Client: The target is a flavodoxin-like domain-containing protein from an Asgard group archaeon.

Target: MLNLKVLVAYSTRTNNTKIIAEAIYGEIEFKKEIRKIEELDNLDGYELIFFGFPIESYGPNQEVKDFLKEHSANKKIALFITHGSPEYSDFLAPWLEESKKCLDGSTELLGLFNCQGDVAQFVIDSMSKSDSPTLRYFAQESSKIKGQPDETRINKAKDFANEILNKVI

Starting binder: MFSAIAEIIEKALRALRKEFSDPDFFGAAFSIMYQIAMEQIKDPKDREKLKKLFKEIAKEYEREKEKQ

Predicted complex (target, then binder):
Amino acid sequence: MLNLKVLVAYSTRTNNTKIIAEAIYGEIEFKKEIRKIEELDNLDGYELIFFGFPIESYGPNQEVKDFLKEHSANKKIALFITHGSPEYSDFLAPWLEESKKCLDGSTELLGLFNCQGDVAQFVIDSMSKSDSPTLRYFAQESSKIKGQPDETRINKAKDFANEILNKVI
Amino acid sequence: MFSAIAEIIEKALRALRKEFSDPDFFGAAFSIMYQIAMEQIKDPKDREKLKKLFKEIAKEYEREKEKQ
């Protein structure tokens, strides 16, 4: 009866969003594709799109904003977002809201998943070269927060994928 | 004691903005500092003050970004 074609589309600067995209992709038992957004001209031809990106500056980057603004109209989209903070962080809510605002008003947003990803090494390296002793201290201590997204977060992404799939079947 | 720690953190976040005007660098470094500070500060009252400090600085940055 239901002949779904599902897209997992993502933008990533490091491996964080790719790891989550692959976890979601593995849960899909329908016809499926996984693509980076630079490999896509649009989102046409899919009944469901998992769309993922990192946020590090209070919202997605301009490439992601532009892509969603131009191509999200009349689509069924589930968002997955990686960031550098624990999920309990109070300042994340405005950043996640900015991400939702990138969608066209006609988009059917089925859900939003977010999780902590690994910190970007080039940011740590830049902090370690700062004139601020405090920034250098935090760069030195950053090894204590590596190893994300962990298995628990990957499993939550799989649960999210199944929750969204149940909404469209 | 906590007010001295809060001043050190706030000064570092202001230095971060000055040294890294790129919003992506600021956001990533901000998140690193938040996680490490929350991992190292265990007293519940101090943790709440720390959350408030970071939230206020994030709001201040958001207002500045909107003016651009």
């Amino acid at each position: 009866m239901l002949n779904l074609k599902v897209l997992v589309a993502y933008s990533t600067r490091t491996n964080n969003t790719k790891i989550i995209a692959e976890a979601i992709y593995g849960e899909i038992e329908f016809k499926k594709e996984i693509r980076k957004i630079e490999e896509l001209d649009n989102l046409d031809g899919y009944e469901l799109i998992f769309f993922g990106f990192p946020i590090e500056s209070y919202g997605p980057n301009q490439e992601v904003k532009d892509f969603l603004k131009e191509h999200s109209a009349n689509k069924k989209i589930a968002l997955f977002i990686t960031h550098g903070s624990p999920e309990y962080s109070d300042f994340l809510a405005p950043w996640l809201e900015e991400s939702k605002k990138c969608l066209d008003g006609s988009t059917e947003l089925l859900g939003l998943f977010n999780c902590q990803g690994d910190v970007a090494q080039f940011v740590i390296d830049s902090m370690s070269k700062s004139d601020s002793p405090t920034l250098r201290y935090f760069a030195q201590e950053s090894s204590k927060i590596k190893g994300q997204p962990d298995e628990t977060r990957i499993n939550k992404a799989k649960d999210f994928a199944n929750e969204i799939l149940n909404k469209v079947i | 004691m906590f007010s001295a720690i809060a001043e050190i953190i706030e000064k570092a976040l202001r230095a971060l903005r000055k040294e890294f005007s790129d919003p992506d660098f600021f956001g990533a470094a901000f998140s690193i500092m938040y996680q490490i500070a929350m991992e190292q500060i265990k007293d519940p009252k101090d943790r709440e003050k720390l959350k408030k400090l970071f939230k206020e600085i994030a709001k201040e940055y958001e207002r500045e970004k909107e003016k651009q």

Every structure and outcome discussed here is computed, so a change in binding is a prediction and not a measurement. The first mutant carries A29M, in the binder's helix 2. How does it compare with the baseline?

Consultant: It is far inferior by the score, and the baseline stays as it is. In the starting design, the binder's Ala29 packs against the target's Met127. With methionine there, the model no longer settles on a dependable arrangement, so there are no new contacts to read. The likely reason is size: the longer side chain may not fit where alanine does.

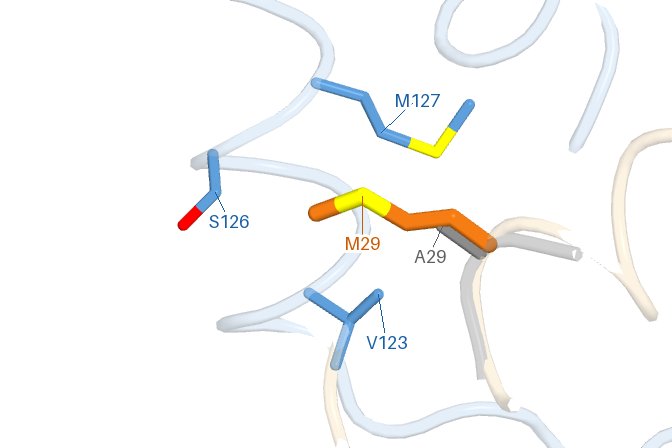
Close-up of A29M, old side chain gray and new one orange, with the target's Val123, Ser126 and Met127 in blue. Dashes in these pictures mark polar contacts in a single prediction; the text goes by what most predictions agree on, which may be fewer bonds.

Client: Next is A15S/F30N. Position 15 is in helix 1 and position 30 in helix 2.

Consultant: This mutant is inferior by the score, so neither swap is kept. The binder's Phe30 packs on the target's Phe91, and Asn30 makes no steady contact. Position 15 has none before or after. Nearby, Ala29, Ser31 and Tyr34 lose packing on the target's Met127, Ser85 and Ser89, while Ser31 gains a hydrogen bond to the backbone of Gly84. Losing an aromatic partner for Phe91 probably hurts, though the two swaps are not separated.

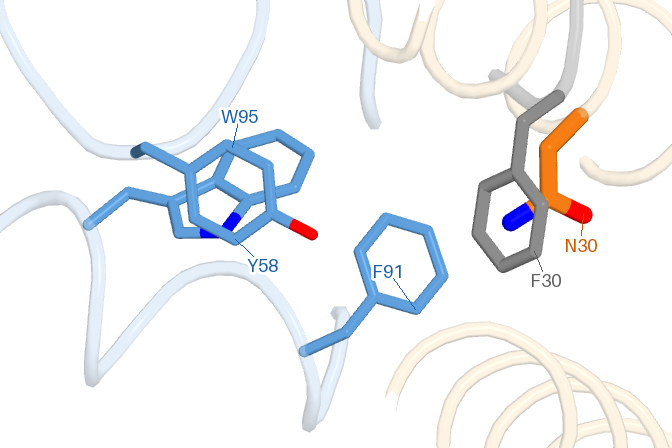
Close-up of F30N, with the target's Tyr58, Phe91 and Trp95.

Client: And M33I, also in helix 2?

Consultant: By the score it is level with the baseline, which stays unchanged. The binder's Met33 packs on the target's Leu135 and Phe138; Ile33 keeps only Phe138. Elsewhere, the binder's Ala15 now packs on Leu135, while Ala12 packs on Phe138 and makes a backbone hydrogen bond to Thr134. One greasy side chain replaces another, and the gains may offset the lost contact.

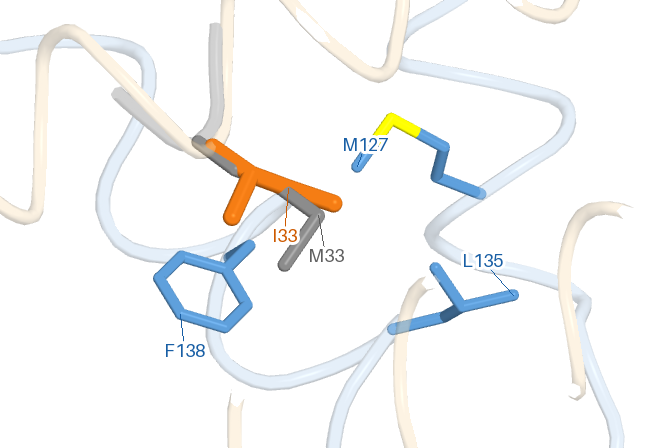
Close-up of M33I, with the target's Met127, Leu135 and Phe138.

Client: What about F25Y/M33L, both in helix 2?

Consultant: The pair is inferior by the score, and the baseline holds. The binder's Phe25 packs on the target's Phe122, Val123 and Ser126; Tyr25 keeps the first and last but loses Val123. Leu33 retains both of methionine's partners, Leu135 and Phe138. Ala15 and Phe20 even gain packing, on Leu135 and Met127. Tyrosine's added hydroxyl may suit this largely greasy patch less well, but the pair leaves the blame unassigned.

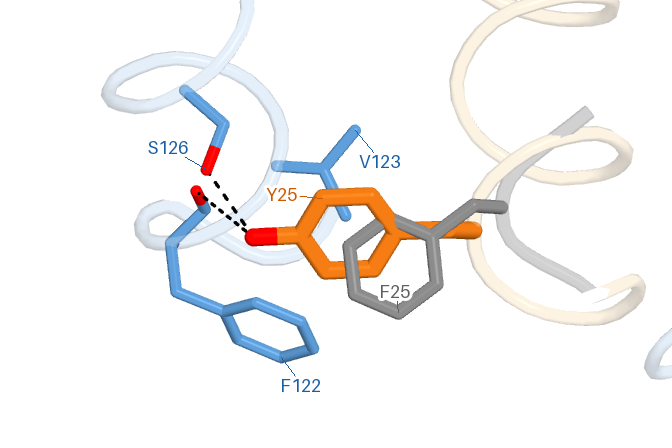
Close-up of F25Y, with the target's Phe122, Val123 and Ser126.

Client: Then A28M/M38S, again in helix 2.

Consultant: Far inferior by the score; both swaps are dropped. The binder's Ala28 packs on the target's Val123 and shares a backbone-to-backbone hydrogen bond with Glu56. Met38 only grazes Tyr88. The mutant gives no reliable modelled placement, so neither new side chain can be assigned a contact. Extra bulk at 28 is a plausible cause, since Met38 has little contact to lose, but the swaps are tested together.

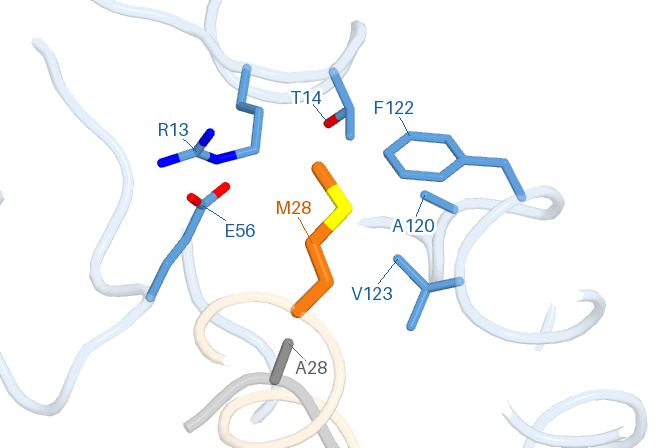
Close-up of A28M, with the target's Arg13, Thr14, Glu56, Ala120, Phe122 and Val123.

Client: Position 29 again, this time with leucine: A29L.

Consultant: The mutant is far inferior by the score, and alanine remains. As before, what is at stake is Ala29's packing on the target's Met127, and again the predicted complex loses its definition. Leucine is greasy, like methionine, so a lack of greasiness cannot be the trouble. Size remains the simplest inference.

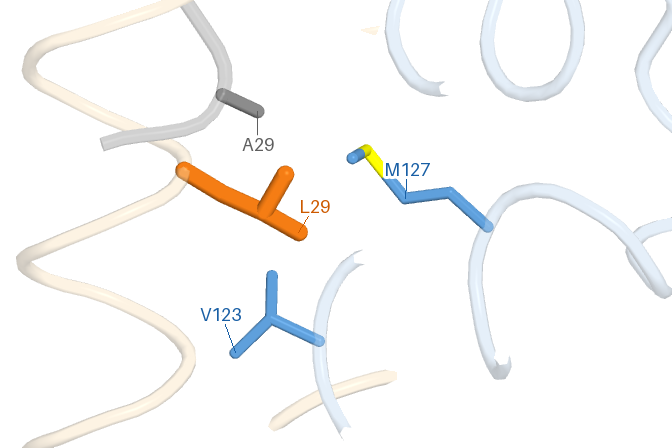
Close-up of A29L, with the target's Val123 and Met127.

Client: How does F30M/S31A do, with both swaps in helix 2?

Consultant: It matches the baseline by the score and is not carried forward. The binder's Met30 keeps packing on the target's Phe91 and adds Trp95. Ala31 still packs on Gly84 and Ser85 but gives up serine's hydrogen bond to Ser85. Ala12 also gains packing on Leu135. A large greasy side chain at 30 seems able to stand in for phenylalanine here, and the lost hydrogen bond may be offset.

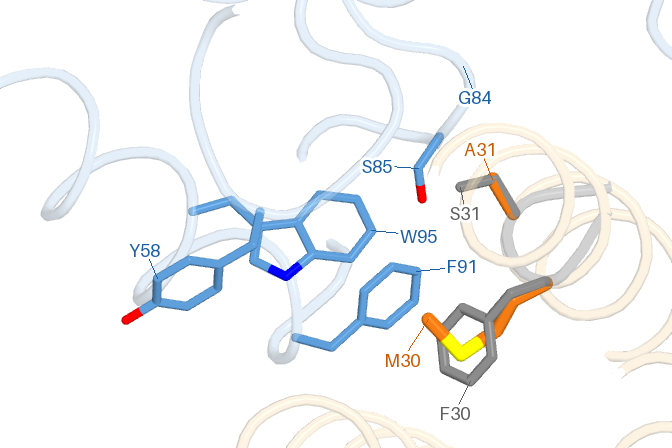
Close-up of F30M and S31A, with the target's Tyr58, Gly84, Ser85, Phe91 and Trp95.

Client: Now Q35T, further along helix 2.

Consultant: No real difference by the score, so glutamine stays for now. The binder's Gln35 packs on the target's Pro86 and Ile145, with hydrogen bonds to Gln116 and to the backbone of Gly84. The shorter Thr35 keeps the packing and loses both hydrogen bonds. The retained packing may be what matters most at this position.

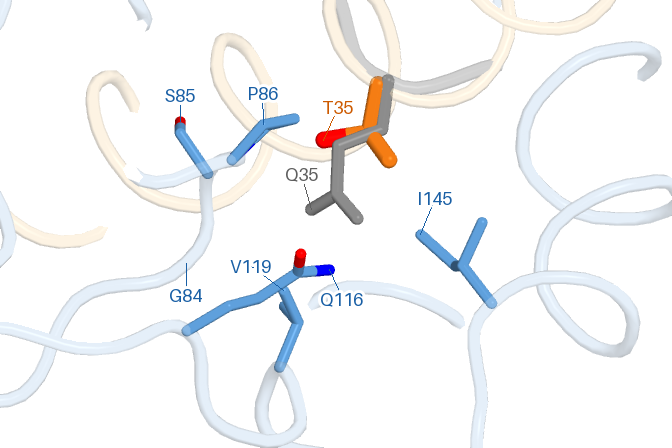
Close-up of Q35T, with the target's Gly84, Ser85, Pro86, Gln116, Val119 and Ile145.

Client: I9T/E62Q pairs a swap in helix 1 with one in helix 3. What happens?

Consultant: This mutant is superior by the score, and both swaps enter the baseline. The binder's Ile9 has no steady partner, whereas Thr9 packs on the target's Phe138. Gln62 keeps glutamate's packing on Tyr58 without its negative charge. In helix 1, Ala12 gains a backbone hydrogen bond to Thr134 and packing on Phe138, and Ala15 packs on Leu135. The fuller helix 1 contact may explain the gain, but the credit belongs to the pair.

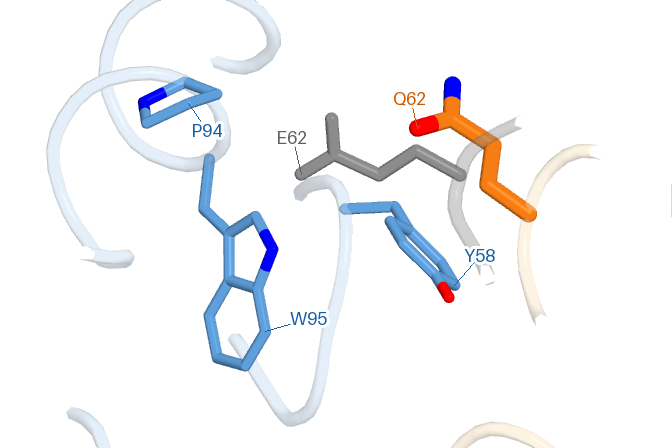
Close-up of E62Q, with the target's Tyr58, Pro94 and Trp95.

Client: On that new baseline, consider A29N/E39Q, both in helix 2.

Consultant: It is far inferior by the score, and the baseline stands. Ala29 packs on the target's Met127, while the binder's Glu39 only brushes Ile145. With both swapped, the model finds no trustworthy interface. Asparagine is polar as well as larger than alanine, so either property could hurt at 29. E39Q comes along too, so this mutant alone cannot settle the matter.

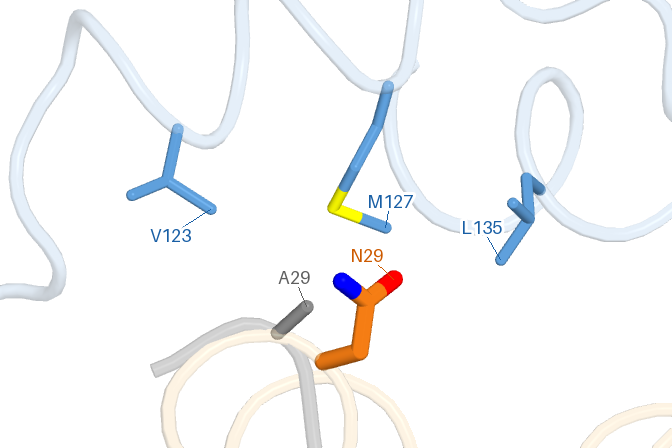
Close-up of A29N, with the target's Val123, Met127 and Leu135.

Client: K11Y/D24N changes helix 1 and the start of helix 2. Does it matter?

Consultant: By the score the mutant is on a par with the baseline, which is retained. The binder's Tyr11 packs on the target's Thr134, which Lys11 only skims. Asp24 has a salt bridge with Arg13 and packs on Glu56; the uncharged Asn24 loses the salt bridge and lightly touches Glu56 and Val123. The gain at 11 may balance the loss at 24.

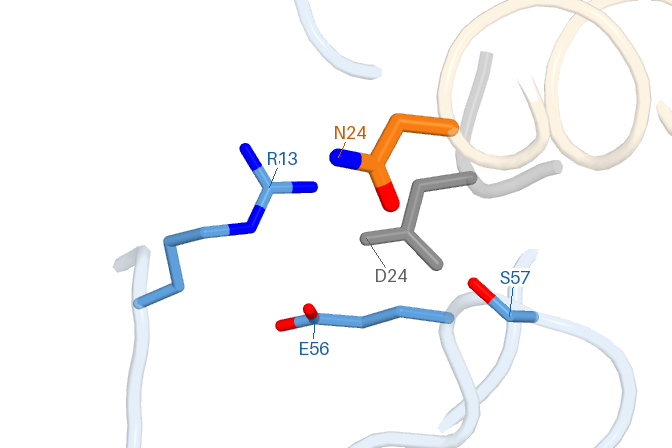
Close-up of D24N, with the target's Arg13, Glu56 and Ser57.

Client: G27N/I36V, two positions in helix 2?

Consultant: Inferior by the score, so both originals stay. The binder's Gly27 lies lightly against the target's Glu56 and Ser57, and Asn27 touches only Ser57. Val36 keeps isoleucine's packing on Phe138, Glu141 and Ser142 and adds Ile145. Around them, Ile32 trades Ile145 for Val123, and Ser31 and Tyr34 lose packing on Ser85 and Ser89. Phe25 gains packing on Phe122, and Ser31 a hydrogen bond to Gly84's backbone. The contacts do not clearly explain the result or single out a swap.

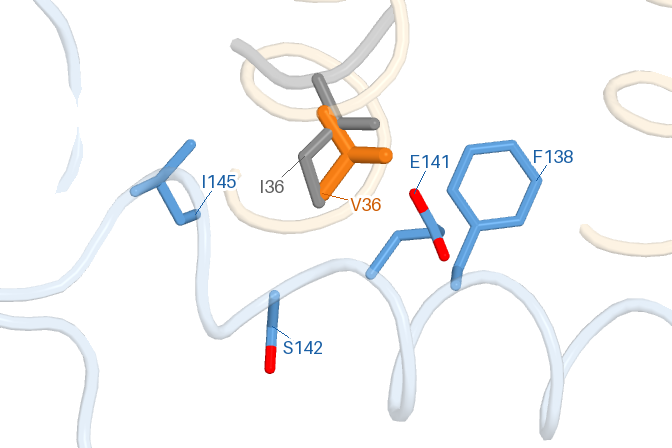
Close-up of I36V, with the target's Phe138, Glu141, Ser142 and Ile145.

Client: A12M/A28F puts larger side chains in helices 1 and 2.

Consultant: The result is far inferior by the score, and neither is kept. The binder's Ala12 packs on the target's Thr134, Leu135 and Phe138 and makes a backbone hydrogen bond to Thr134; Ala28 packs on Val123. In the mutant, no pose is predicted with confidence. Both alanines sit against the target, so added bulk at either one could be responsible.

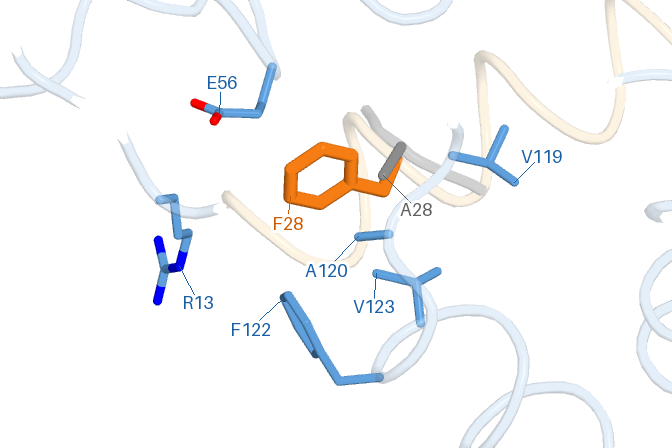
Close-up of A28F, with the target's Arg13, Glu56, Val119, Ala120, Phe122 and Val123.

Client: M33I and Q35T have each been tried alone. What do they do together, as M33I/Q35T on the current baseline?

Consultant: Together they are superior by the score, and both join the baseline. Ile33 keeps methionine's packing on the target's Phe138. Thr35 keeps Pro86 and Ile145, and exchanges the hydrogen bond to Gln116 for one to Gly84's backbone. The binder's Ile5 now packs on Tyr137, and Tyr34 on Pro86. These added contacts may help, but each swap alone was level on an earlier baseline, so neither earns the credit by itself.

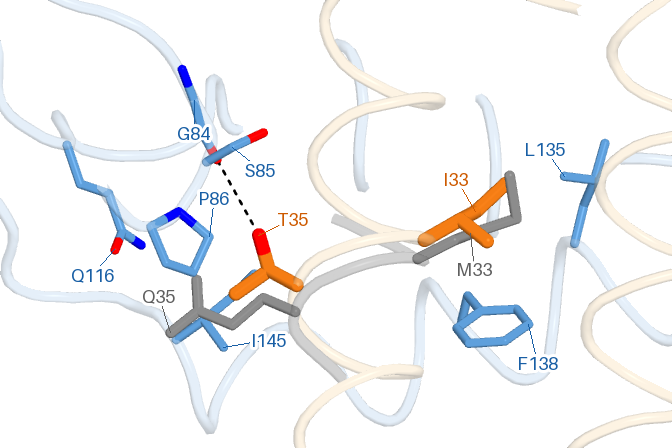
Close-up of M33I and Q35T, with the target's Gly84, Ser85, Pro86, Gln116, Leu135, Phe138 and Ile145.

Client: And L16A/K65Q, in helices 1 and 3?

Consultant: Nothing separates it from the baseline by the score, and the swaps are not adopted. The binder's Leu16 and Lys65 have no steady target contact; Ala16 lightly touches Leu135 and Gln65 touches nothing. Other contacts reshuffle: Glu19 gains a hydrogen bond to Ser130 and Phe20 packs on Ser126 and Met127, while Ile5 and Ile8 lose Tyr137 and Phe25 loses Met127. Those changes may roughly cancel.

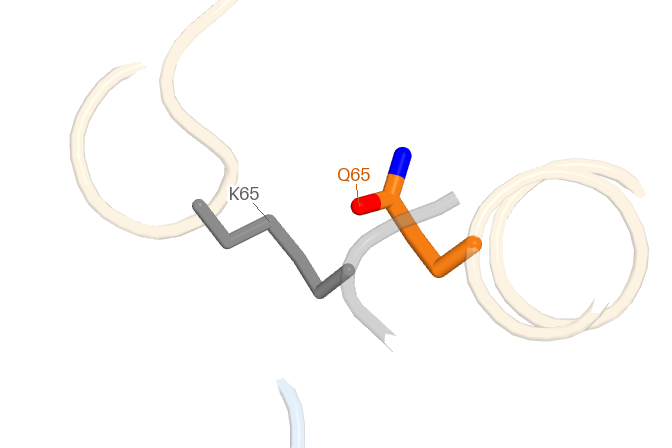
Close-up of K65Q, with no target residue near enough to be drawn.

Client: Position 28 returns with a smaller residue, A28G.

Consultant: It is superior by the score, and glycine enters the baseline. Ala28's packing on the target's Val123 shrinks to light touches on Glu56, Val119 and Val123. Meanwhile, the binder's Ile32 gains packing on Ile124, Phe138 and Ser142. Thr35 loses its hydrogen bond to Gly84's backbone, and Asp24 no longer sits close to the like-charged Glu56. Less bulk at 28 may let the neighboring side chains settle better.

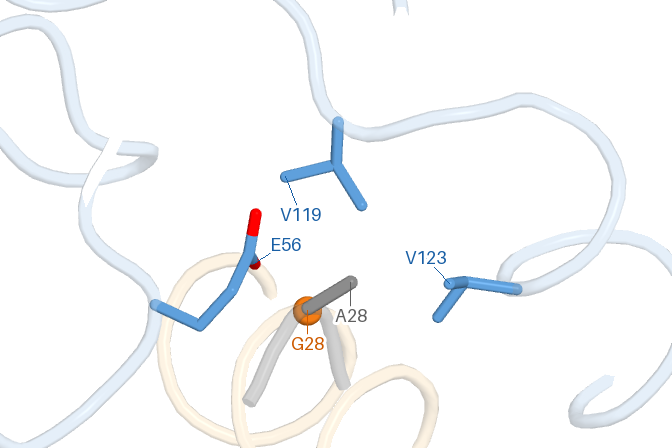
Close-up of A28G, with the target's Glu56, Val119 and Val123.

Client: What about E39R/Y61H, in helices 2 and 3?

Consultant: The mutant is equal to the baseline by the score, so the baseline is unchanged. The binder's Arg39 gains a hydrogen bond to the backbone of the target's Lys144 and packs on Ile145, where Glu39 has no steady contact. Tyr61 packs on Ser57, but His61 only skims it. A gain at 39 may be offset by the loss at 61.

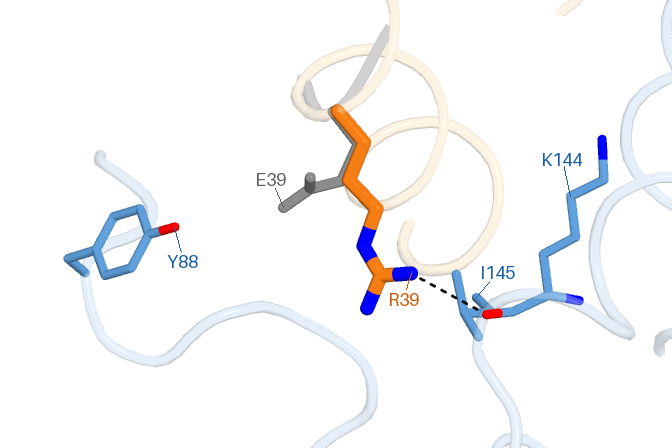
Close-up of E39R, with the target's Tyr88, Lys144 and Ile145.

Client: Which design is best overall, then?

Consultant: The one combining I9T/A28G/M33I/Q35T/E62Q, which is far superior to the starting design by the score.

Final binder: MFSAIAEITEKALRALRKEFSDPDFFGGAFSIIYTIAMEQIKDPKDREKLKKLFKEIAKEYQREKEKQ

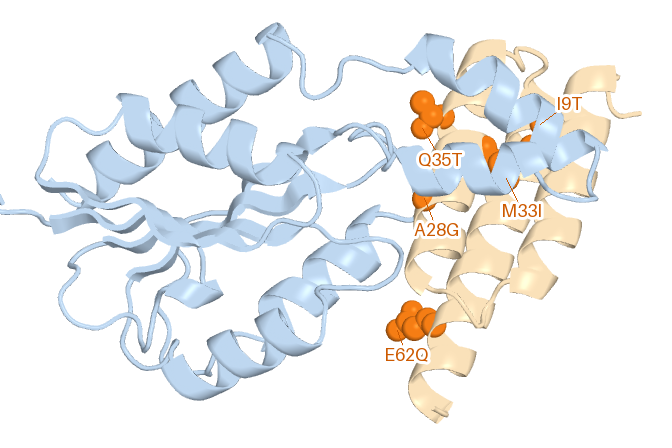
The whole final complex, target pale blue and binder pale orange, with the side chains that differ from the start as orange spheres.

Client: What does this target want from a binder?

Consultant: The predictions favor a helix 2 that lies close to the target, with small residues where space is short and greasy ones around them. Position 29 should stay alanine: methionine and leucine each fail alone, and asparagine fails alongside E39Q. Position 28 favors glycine over alanine, and both mutants with a larger residue there do badly, though each carries a second swap.

Around those positions, Ile32 spans the target's Val119, Ile124, Met127, Phe138, Ser142 and Ile145, while Ile33 and Ile36 pack on Phe138. Phe25 suits the patch of Val123, Ser126 and Met127. Position 30 wants a large greasy side chain against Phe91: methionine holds level in a pair, while asparagine appears in an inferior one. Threonine at 35 packs on Pro86 and Ile145, and its benefit is seen only together with Ile33.

Helix 1 adds Ala12 and Thr9 against Phe138, and helix 3 adds Gln62 against Tyr58. Polar contacts support the rest: Asp24 pairs with Arg13, and Gln40 hydrogen-bonds to Tyr137 and Glu141. The salt bridge looks dispensable when K11Y accompanies its loss.

What to avoid, then, is bulk at 28 and 29, and probably a small polar residue at 30. Caution also fits G27N and F25Y, which appear only in inferior pairs and are never tested alone.